# An antibody Fv against an iron-sulfur cluster assembly accessory protein

The surface this antibody Fv covers runs from one side of a helix, across several strands, to an acidic turn. It belongs to an iron-sulfur cluster assembly accessory protein from Pseudomonadota. Every structure and outcome here is computed, and none rests on a binding measurement.

Target sequence: MFTVTPAAAEQIIKSAREGQMEGMPLRIAARRETDGSIQYAMGFADETTENDLTFSESGVTIVIAPSSIDLLNGCTLDYVQLDDGEYNFIFLNPNDPNYTPPPADDSGTEHAL

Starting design: VH: QVQLVQSGAEVKKPGASVKVSCKAFGYTSMFQSIHWVRQAPGQGLEWVGWIKPFNGDTNYAQKFQGRVTMTRDTSISTAYMELSRLRSDDTAVYYCARRGLRNLNSFIWGQGTMVTVSS VL: DIQMTQSPSSVSASVGDRVTIACRASESIGSYLNWYQQRPGKAPQLLIYAASKLASGVPSRFSGSGSGTDFTLTINSLQPEDFATYYCQQRGSKSATFGGGTKLEIK

Structure prediction before any mutation:
């Protein structure tokens, strides 16, 4: 199951409004690279196919192409403050070999590594 | 891997404008800021500004306010920096940079674009 | 924009030396400071983020310290590949300004 935190959903909705893209689905893509890492892409799209996984989370319509479904299973999309003070979306994905879980209740960017 | 590929070198006359492009391949998110940094020959790094590709929000260094415009085209994963009313001290290599793929506290840099301003 | 003052502007040192480079911010930036290494003709490479955390693949002879307004980069046991220019960059505000740089030259 792919999930979106309340913080991420709020920022996506705000960004859609500011970008004049309200009502557009958010497409999330993932692919595995030759070194085993996962590359992500995220953006609003107005096209879907019947094979896409489409669902709503906290008022955001999410679209995932079939090739990305397994790679994103168990992934959480969050919006957190990074170590340099900038807020950013992060993918908390157990399928990613470089995944480091954040400290509990820390939506910030304080990386343990 | 994330890779940033910039447009080729430019030669301009004083008073002209230049527009440099920065195309992203394999990036993690359109929501990450793209920074522009320049370096004049033999000089230090100078931050020009950033753009958030998703919504187009920008922040420019005070030195460039009124002369720089940053834009983007999310459909082709490309950011642009345009600098107007060029003068000879704008001669520099212009870099774009964004956060790394897995370590969001790191940056991936484009190869740089040399802009030469001469009469 | 937050101003970053970096010192010295250059330093001459020998392989094996310990070198310390200072960076001062015009206002508090917490620990939101990066250090970069730049070799001639190359793009900058991140060495240190969040004032003291080593970037991936950076040798342990590099270290950073400080918070607030005063920061240092230390290179223990200088190696031939360390002769480069070093920049601090603040991330404590919307801007991302750099220090003026410190050129490290072989003595």
């Amino acid at each position: 199951m792919f999930t979106v935190t309340p913080a991420a959903a709020e920022q996506i909705i705000k960004s859609a409004r500011e970008g004049q893209m309200e009502g557009m689905p958010l497409r999330i893509a993932a692919r595995r690279e030759t070194d085993g890492s996962i590359q992500y892409a995220m953006g609003f799209a107005d096209e879907t196919t019947e094979n896409d996984l489409t669902f709503s989370e906290s008022g955001v319509t999410i679209v995932i192409a079939p090739s990305s479904i397994d790679l994103l299973n168990g992934c959480t999309l969050d919006y957190v403050q990074l170590d340099d003070g900038e807020y950013n979306f992060i993918f908390l994905n157990p399928n990613d070999p470089n995944y480091t879980p954040p400290p509990a209740d820390d939506s910030g960017t304080e990386h343990a590594l | 891997q994330v890779q940033l590929v910039q447009s080729g070198a430019e030669v301009k006359k004083p008073g002209a404008s230049v527009k440099v492009s920065c195309k992203a391949f394999g990036y993690t998110s359109m929501f990450q800021s793209i920074h522009w940094v320049r370096q004049a020959p033999g000089q230090g790094l100078e931050w020009v500004g950033w753009i958030k590709p998703f919504n187009g929000d920008t922040n420019y260094a005070q030195k460039f306010q009124g002369r720089v415009t940053m834009t983007r085209d999310t459909s082709i994963s490309t950011a642009y920096m345009e600098l107007s009313r060029l003068r000879s001290d704008d001669t520099a290599v212009y870099y774009c940079a964004r956060r790394g793929l897995r370590n969001l506290n790191s940056f991936i840099w484009g190869q740089g674009t040399m802009v030469t301003v001469s009469s | 924009d937050i101003q970053m003052t970096q010192s010295p502007s250059s330093v001459s040192a020998s392989v094996g030396d310990r070198v310390t480079i200072a960076c001062r911010a015009s206002e508090s930036i917490g620990s939101y400071l990066n250090w970069y290494q730049q070799r001639p003709g190359k793009a900058p490479q991140l060495l240190i983020y969040a004032a003291s955390k080593l970037a991936s693949g950076v040798p342990s002879r590099f270290s950073g310290s400080g918070s607030g307004t005063d920061f240092t980069l230390t290179i223990n046991s200088l190696q031939p590949e360390d002769f480069a220019t070093y920049y601090c960059q603040q991330r404590g505000s919307k801007s991302a300004t750099f220090g003026g740089g410190t050129k490290l030259e072989i003595k």

Binder residues are marked HC (heavy chain) or LC (light chain) and numbered sequentially along each chain. Unmarked residues belong to the target. Each variant is built on and compared with the incumbent, the best design so far.

## The strands, the acidic turn and the helix

The first variant changes HC tyrosine 27 to lysine, in CDR-H1, where the tyrosine only grazes Tyr40 and Ala41. Scoring suggests much poorer binding to the target. No reliable placement of the binder emerges, so contacts cannot explain the loss, though a flexible, charged side chain may support the loop less well than a ring.

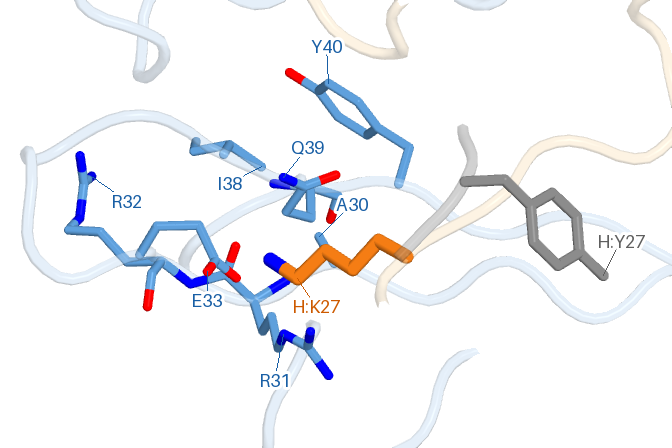
HC tyrosine 27 to lysine, laid onto the earlier pose near Arg31, Gln39 and Tyr40, with the old side chain gray, the new one orange and target residues blue. The close-ups each come from a single predicted structure, whose polar contacts are dashed; some don't hold up in repeat predictions, and the text doesn't count them.

Changing HC arginine 99 to glutamine replaces a CDR-H3 residue that lies against Leu82 and forms salt bridges with Asp84 and Glu86. Our calculations indicate that this strongly disfavors complex formation. The bound arrangement is uncertain, but a neutral amide presumably cannot replace a positive charge between two carboxylates.

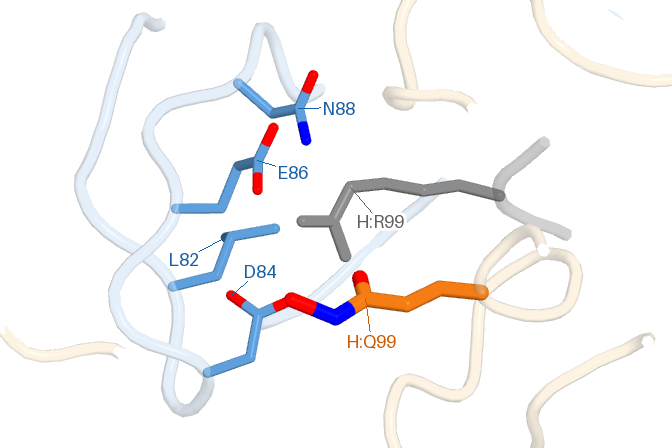
HC arginine 99 to glutamine, with Leu82, Asp84 and Glu86.

LC arginine 91 to glutamate alters a CDR-L3 residue that also pairs with Asp84 and Glu86. This variant is predicted to perform far worse than the incumbent. It yields no trustworthy pose, and repulsion between the new carboxylate and the acidic turn is a likely cause.

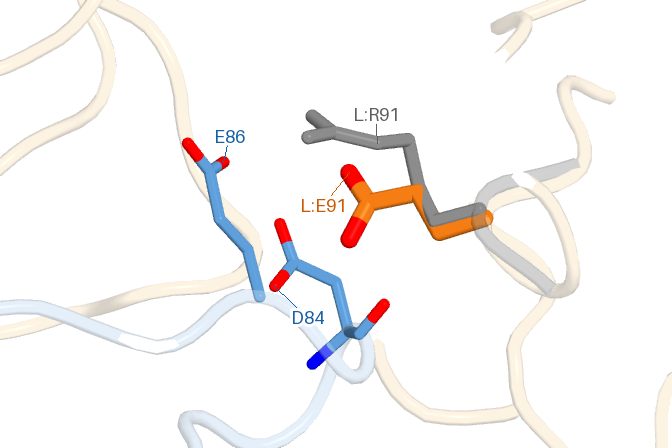
LC arginine 91 to glutamate, laid onto the earlier pose beside Asp84 and Glu86.

In CDR-H2, HC phenylalanine 54 to arginine replaces a ring resting on Ser15 of the helix. The computed verdict is strongly destabilizing for binding. New contacts cannot be assigned with confidence. The site may prefer a flat ring to a long cation, even with Glu18 nearby.

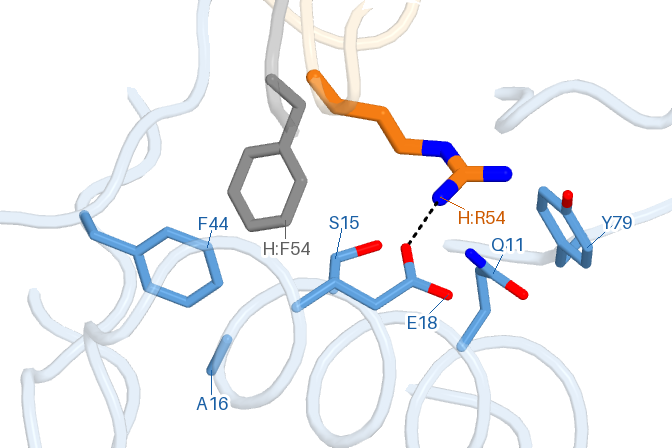
HC phenylalanine 54 to arginine, near Ser15, Glu18 and Phe44.

HC arginine 99 to phenylalanine puts a ring where the arginine meets Leu82, Asp84 and Glu86. Against the target, the variant is expected to do worse than the incumbent. Its placement is unresolved, but any hydrophobic contact with Leu82 seems insufficient to replace the salt bridges.

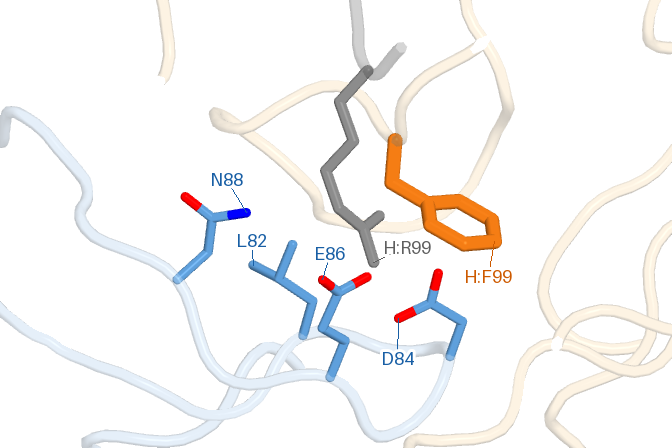
HC arginine 99 to phenylalanine, laid onto the earlier pose by Leu82, Asp84 and Glu86.

LC tyrosine 32 to asparagine shortens a CDR-L1 side chain lying across Asp83, Asp84 and Gly85. Predicted affinity is similar, and the incumbent stays. The asparagine just brushes Asp84 and Gly85. Some packing is lost elsewhere, while HC Thr28 gains a backbone hydrogen bond with Met42 and HC Gln32 a hydrogen bond to Asn88. These shifts may roughly cancel.

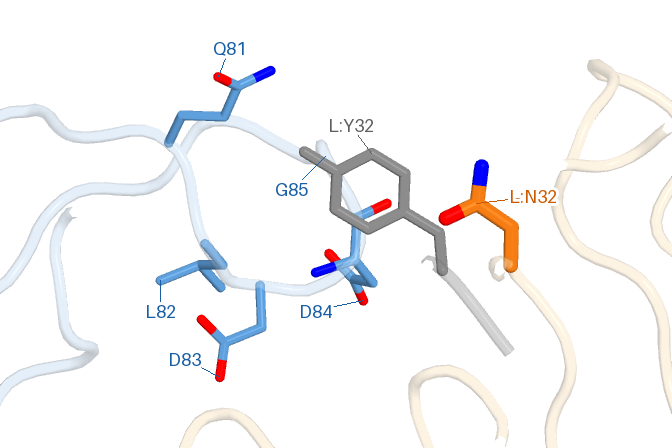
LC tyrosine 32 to asparagine, over Asp83, Asp84 and Gly85.

## The Gln39 to Met42 strand and the light-chain contacts

HC leucine 101 to threonine changes a CDR-H3 residue that sits against Gln39. Scoring suggests much better binding, and this variant becomes the incumbent. The threonine makes only light contact with Gln39 and Tyr40, while HC Thr28 bonds to the Met42 backbone and HC Gln32 to Asn88. A smaller, polar residue may let the heavy chain settle along the strand. The same bonds appear in the preceding variant without benefit, so they are probably only part of the explanation.

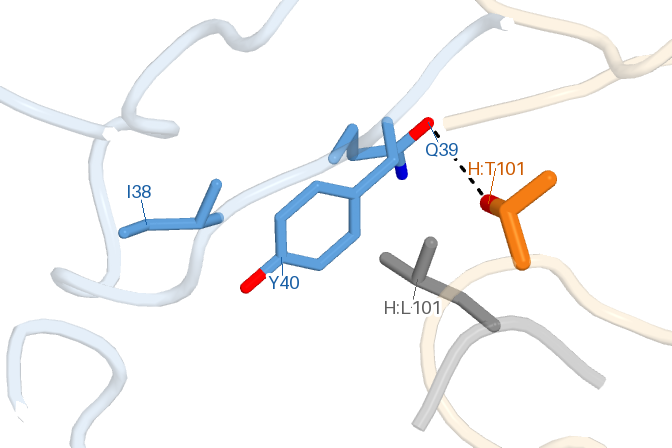
HC leucine 101 to threonine, beside Ile38, Gln39 and Tyr40.

LC lysine 53 to aspartate reverses the charge of a CDR-L2 residue salt-bridged to Asp83. Our calculations indicate that it disfavors complex formation. The aspartate sits close to Asp83, probably turning an attraction into a repulsion.

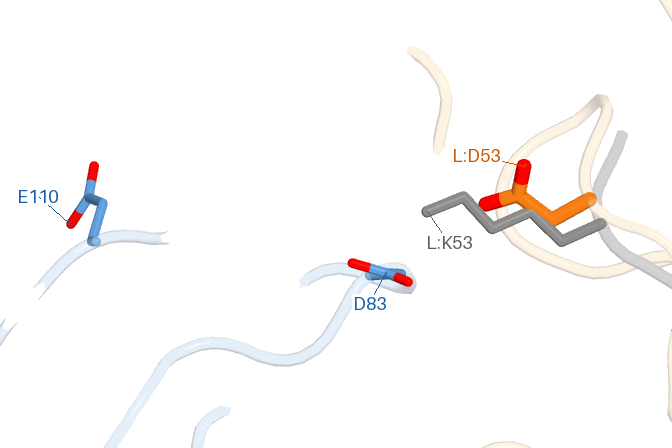
LC lysine 53 to aspartate, with Asp83 and Glu110.

HC serine 29 to tyrosine enlarges a CDR-H1 residue that scarcely reaches Met42. The variant is predicted to fare far worse than the incumbent. The ring adds no real contact, HC Thr28 and HC Met30 lose their backbone hydrogen bonds with Met42, and HC Tyr27 leaves Ala29. The bulk appears to disturb the loop's pairing with the strand.

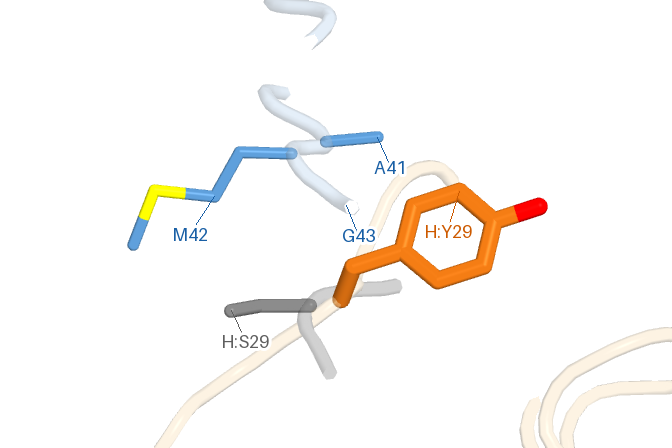
HC serine 29 to tyrosine, alongside Ala41, Met42 and Gly43.

LC arginine 91 to leucine swaps a salt-bridge partner of Asp84 and Glu86 for a hydrocarbon side chain. The modelled effect on binding is strongly destabilizing. Leucine still lies against both acids but offers them no countercharge. Together with the glutamate variant, this suggests that the position needs positive charge.

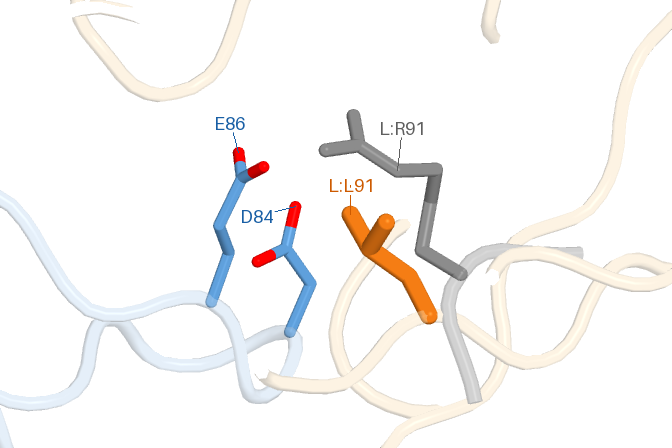
LC arginine 91 to leucine, facing Asp84 and Glu86.

HC threonine 101 to isoleucine revisits the residue that skims Gln39 and Tyr40. Against the target, this variant is computed to perform far worse than the incumbent. Isoleucine presses on Gln39, as leucine does, and the hydrogen bonds from HC Met30 to Met42 and HC Gln32 to Asn88 disappear. Isoleucine shares threonine's beta branch, so threonine's advantage more likely lies in its size or hydroxyl.

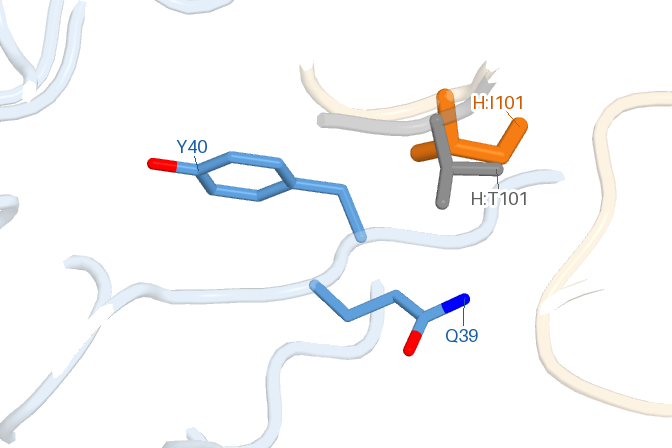
HC threonine 101 to isoleucine, next to Gln39 and Tyr40.

## The heavy-chain face, from helix to acidic turn

HC asparagine 55 to tyrosine changes a CDR-H2 residue resting against Glu18. Predicted affinity is much lower than the incumbent's. The tyrosine lies on Ser15 and Ala16 instead, HC Phe31 loses Ser15, and the CDR-H1 backbone bonds with Met42 break. The ring seems to win its contacts by displacing more useful ones.

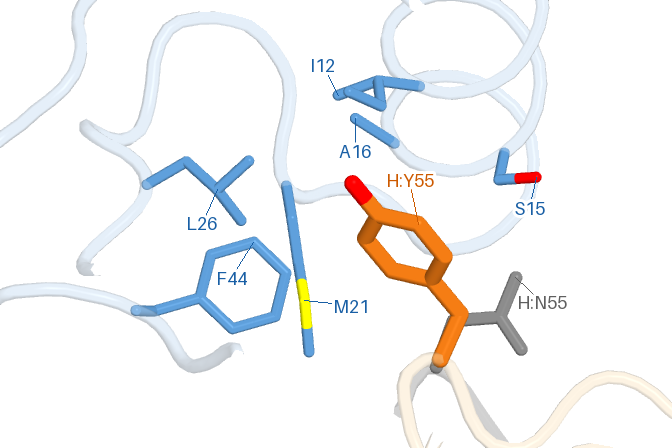
HC asparagine 55 to tyrosine near Ser15 and Ala16, with the old binder laid onto the new pose.

HC tyrosine 27 to leucine replaces a ring that, in the incumbent, spans Ala29 to Arg31 and Gln39 to Ala41. Scoring suggests poorer binding. Leucine keeps most of that patch and adds a backbone hydrogen bond to Gln39, but it misses Ala29, and HC Thr28 loses its bond with Met42. Given the lysine result too, the ring's breadth probably matters.

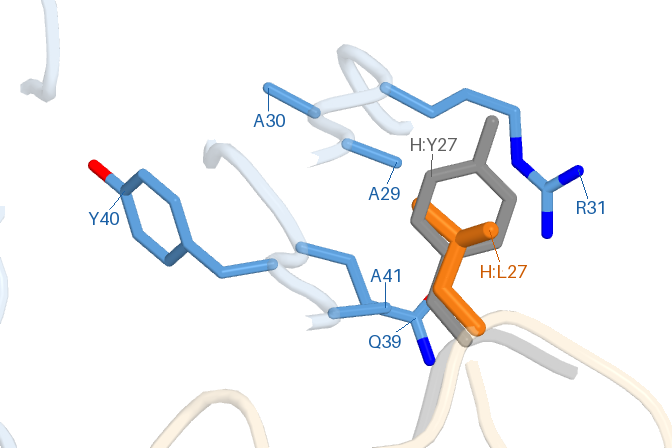
HC tyrosine 27 to leucine, against Ala29 to Arg31 and Gln39 to Ala41.

HC arginine 99 to leucine tries an aliphatic side chain at the contact with Leu82, Asp84 and Glu86. Our calculations indicate that it strongly disfavors the complex, and no dependable pose results. Amide, aromatic and aliphatic replacements all fall short, pointing to the salt bridges as the missing feature.

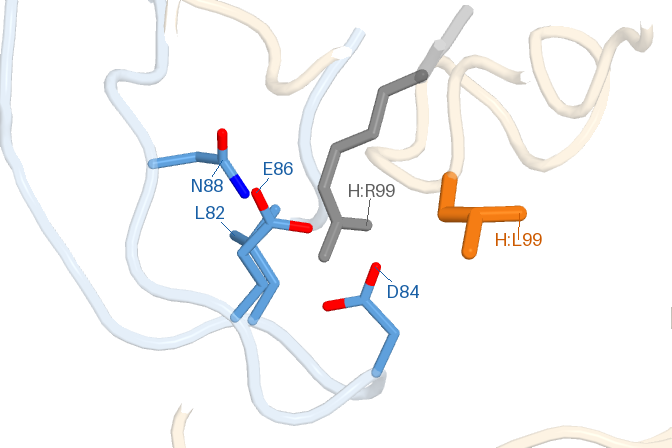
HC arginine 99 to leucine, among Leu82, Asp84, Glu86 and Asn88.

HC asparagine 55 to histidine places a small polar ring at the Glu18 contact. The variant is expected to perform far worse than the incumbent. Histidine hardly engages Glu18 or Gly19, while HC Phe54 picks up Met21 and Phe44, and HC Met30 loses Phe44. As with tyrosine, a ring here seems to upset the neighboring packing.

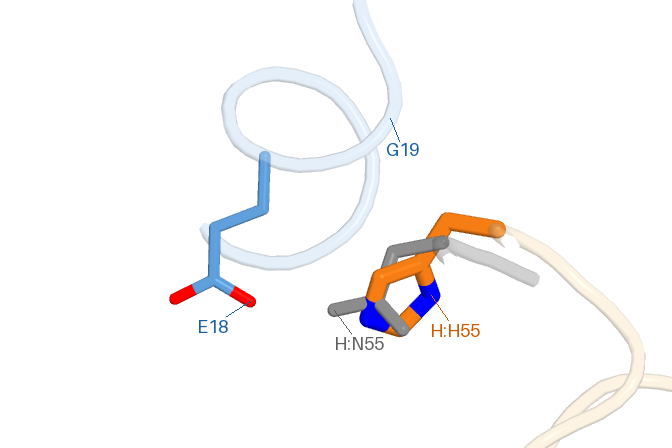
HC asparagine 55 to histidine, by Glu18 and Gly19.

HC phenylalanine 31 to valine shrinks a CDR-H1 residue nestled among Ser15, Leu26, Met42, Phe44 and Phe89. The computed verdict is destabilizing for binding. Valine reaches only Met42, and the binder shifts, with HC Phe54 moving onto Leu26 and Met42 and HC Thr28 losing its backbone bond. Valine is probably too short to fill this largely hydrophobic site.

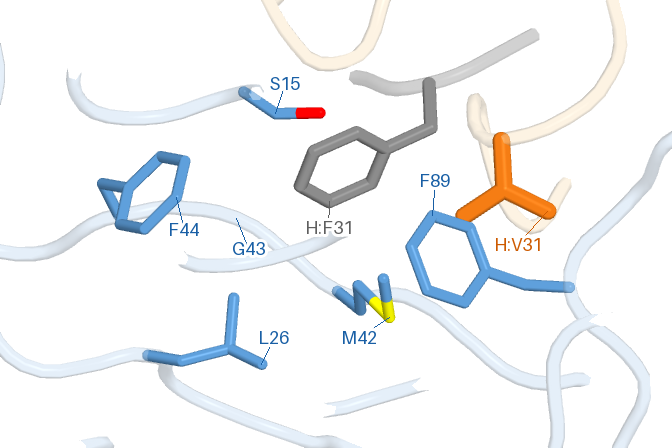
HC phenylalanine 31 to valine, among Ser15, Leu26, Met42, Phe44 and Phe89.

## Around Glu18 and Gln39

HC phenylalanine 54 to tyrosine adds a hydroxyl to the ring on Ser15. Against the target, the variant is predicted to perform better than the incumbent, and it takes its place. The ring keeps Ser15 and gains a hydrogen bond to Glu18. Unlike arginine, tyrosine offers a donor while preserving the aromatic shape, which likely explains the difference.

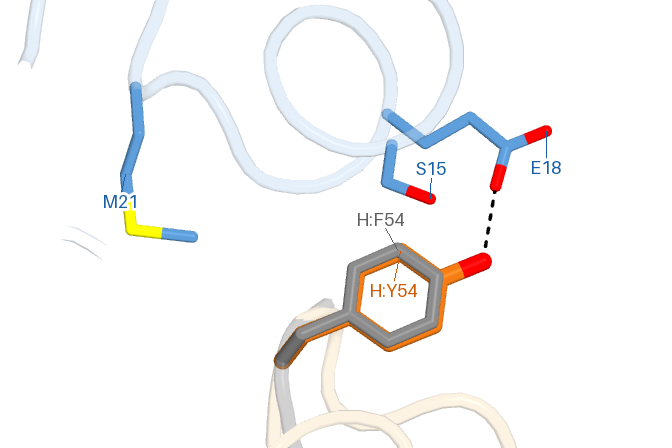
HC phenylalanine 54 to tyrosine, with Ser15, Glu18 and Met21.

HC glycine 100 to aspartate adds a side chain at a CDR-H3 position with no consistent target contact. Predicted affinity is higher, and the change is kept. The aspartate hydrogen-bonds to Gln39, and HC Val2 now meets Gln39 too. HC Thr101 bonds to the Tyr40 backbone and HC Asn55 to Glu18. These gains apparently outweigh the lost bonds from HC Gln32 to Asn88 and HC Arg102 to Ser37.

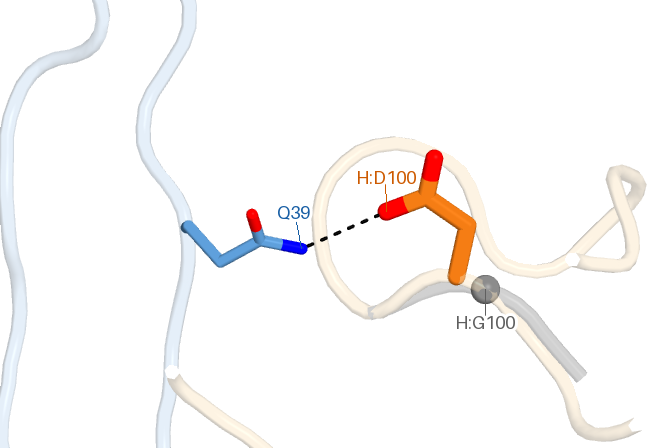
HC glycine 100 to aspartate, facing Gln39.

## The whole interface

The best design combines HC leucine 101 to threonine, HC phenylalanine 54 to tyrosine and HC glycine 100 to aspartate. It is predicted to bind far better than the start, with a confidently modelled interface.

Final design: VH: QVQLVQSGAEVKKPGASVKVSCKAFGYTSMFQSIHWVRQAPGQGLEWVGWIKPYNGDTNYAQKFQGRVTMTRDTSISTAYMELSRLRSDDTAVYYCARRDTRNLNSFIWGQGTMVTVSS VL: DIQMTQSPSSVSASVGDRVTIACRASESIGSYLNWYQQRPGKAPQLLIYAASKLASGVPSRFSGSGSGTDFTLTINSLQPEDFATYYCQQRGSKSATFGGGTKLEIK

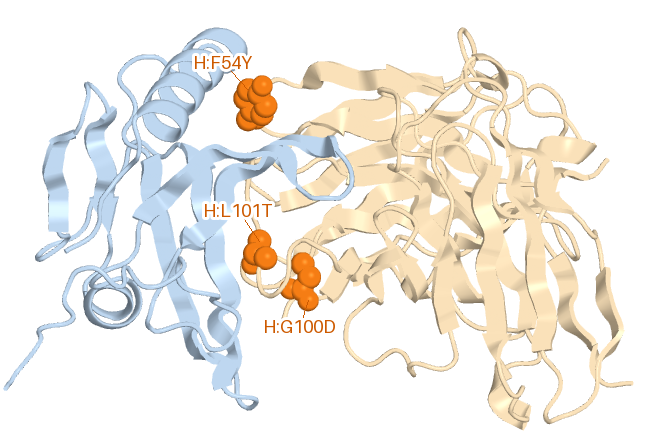
The final complex, with the target pale blue, the binder pale orange and side chains that differ from the start as orange spheres.

At the acidic turn, the predictions favor positive charge: HC Arg99 and LC Arg91 for Asp84 and Glu86, and LC Lys53 for Asp83. The nearby LC Tyr32 is more forgiving, at least of asparagine.

Along the strands, they favor broad rings at HC Tyr27 and HC Phe31, and a small HC Ser29 that leaves HC Thr28 and HC Met30 paired with the Met42 backbone. Gln39 and Tyr40 are best met by the short, polar HC Asp100 and HC Thr101. At the helix, the preference is for an aromatic donor, HC Tyr54, beside a compact HC Asn55, both bonding to Glu18.

The predictions argue against neutralizing either arginine at the turn, placing acids opposite it, or giving up the rings at HC 27, 31 and 54. They also disfavor new rings at HC 29 or 55 and larger hydrophobic residues at HC 101, where extra bulk tends to cost contacts elsewhere.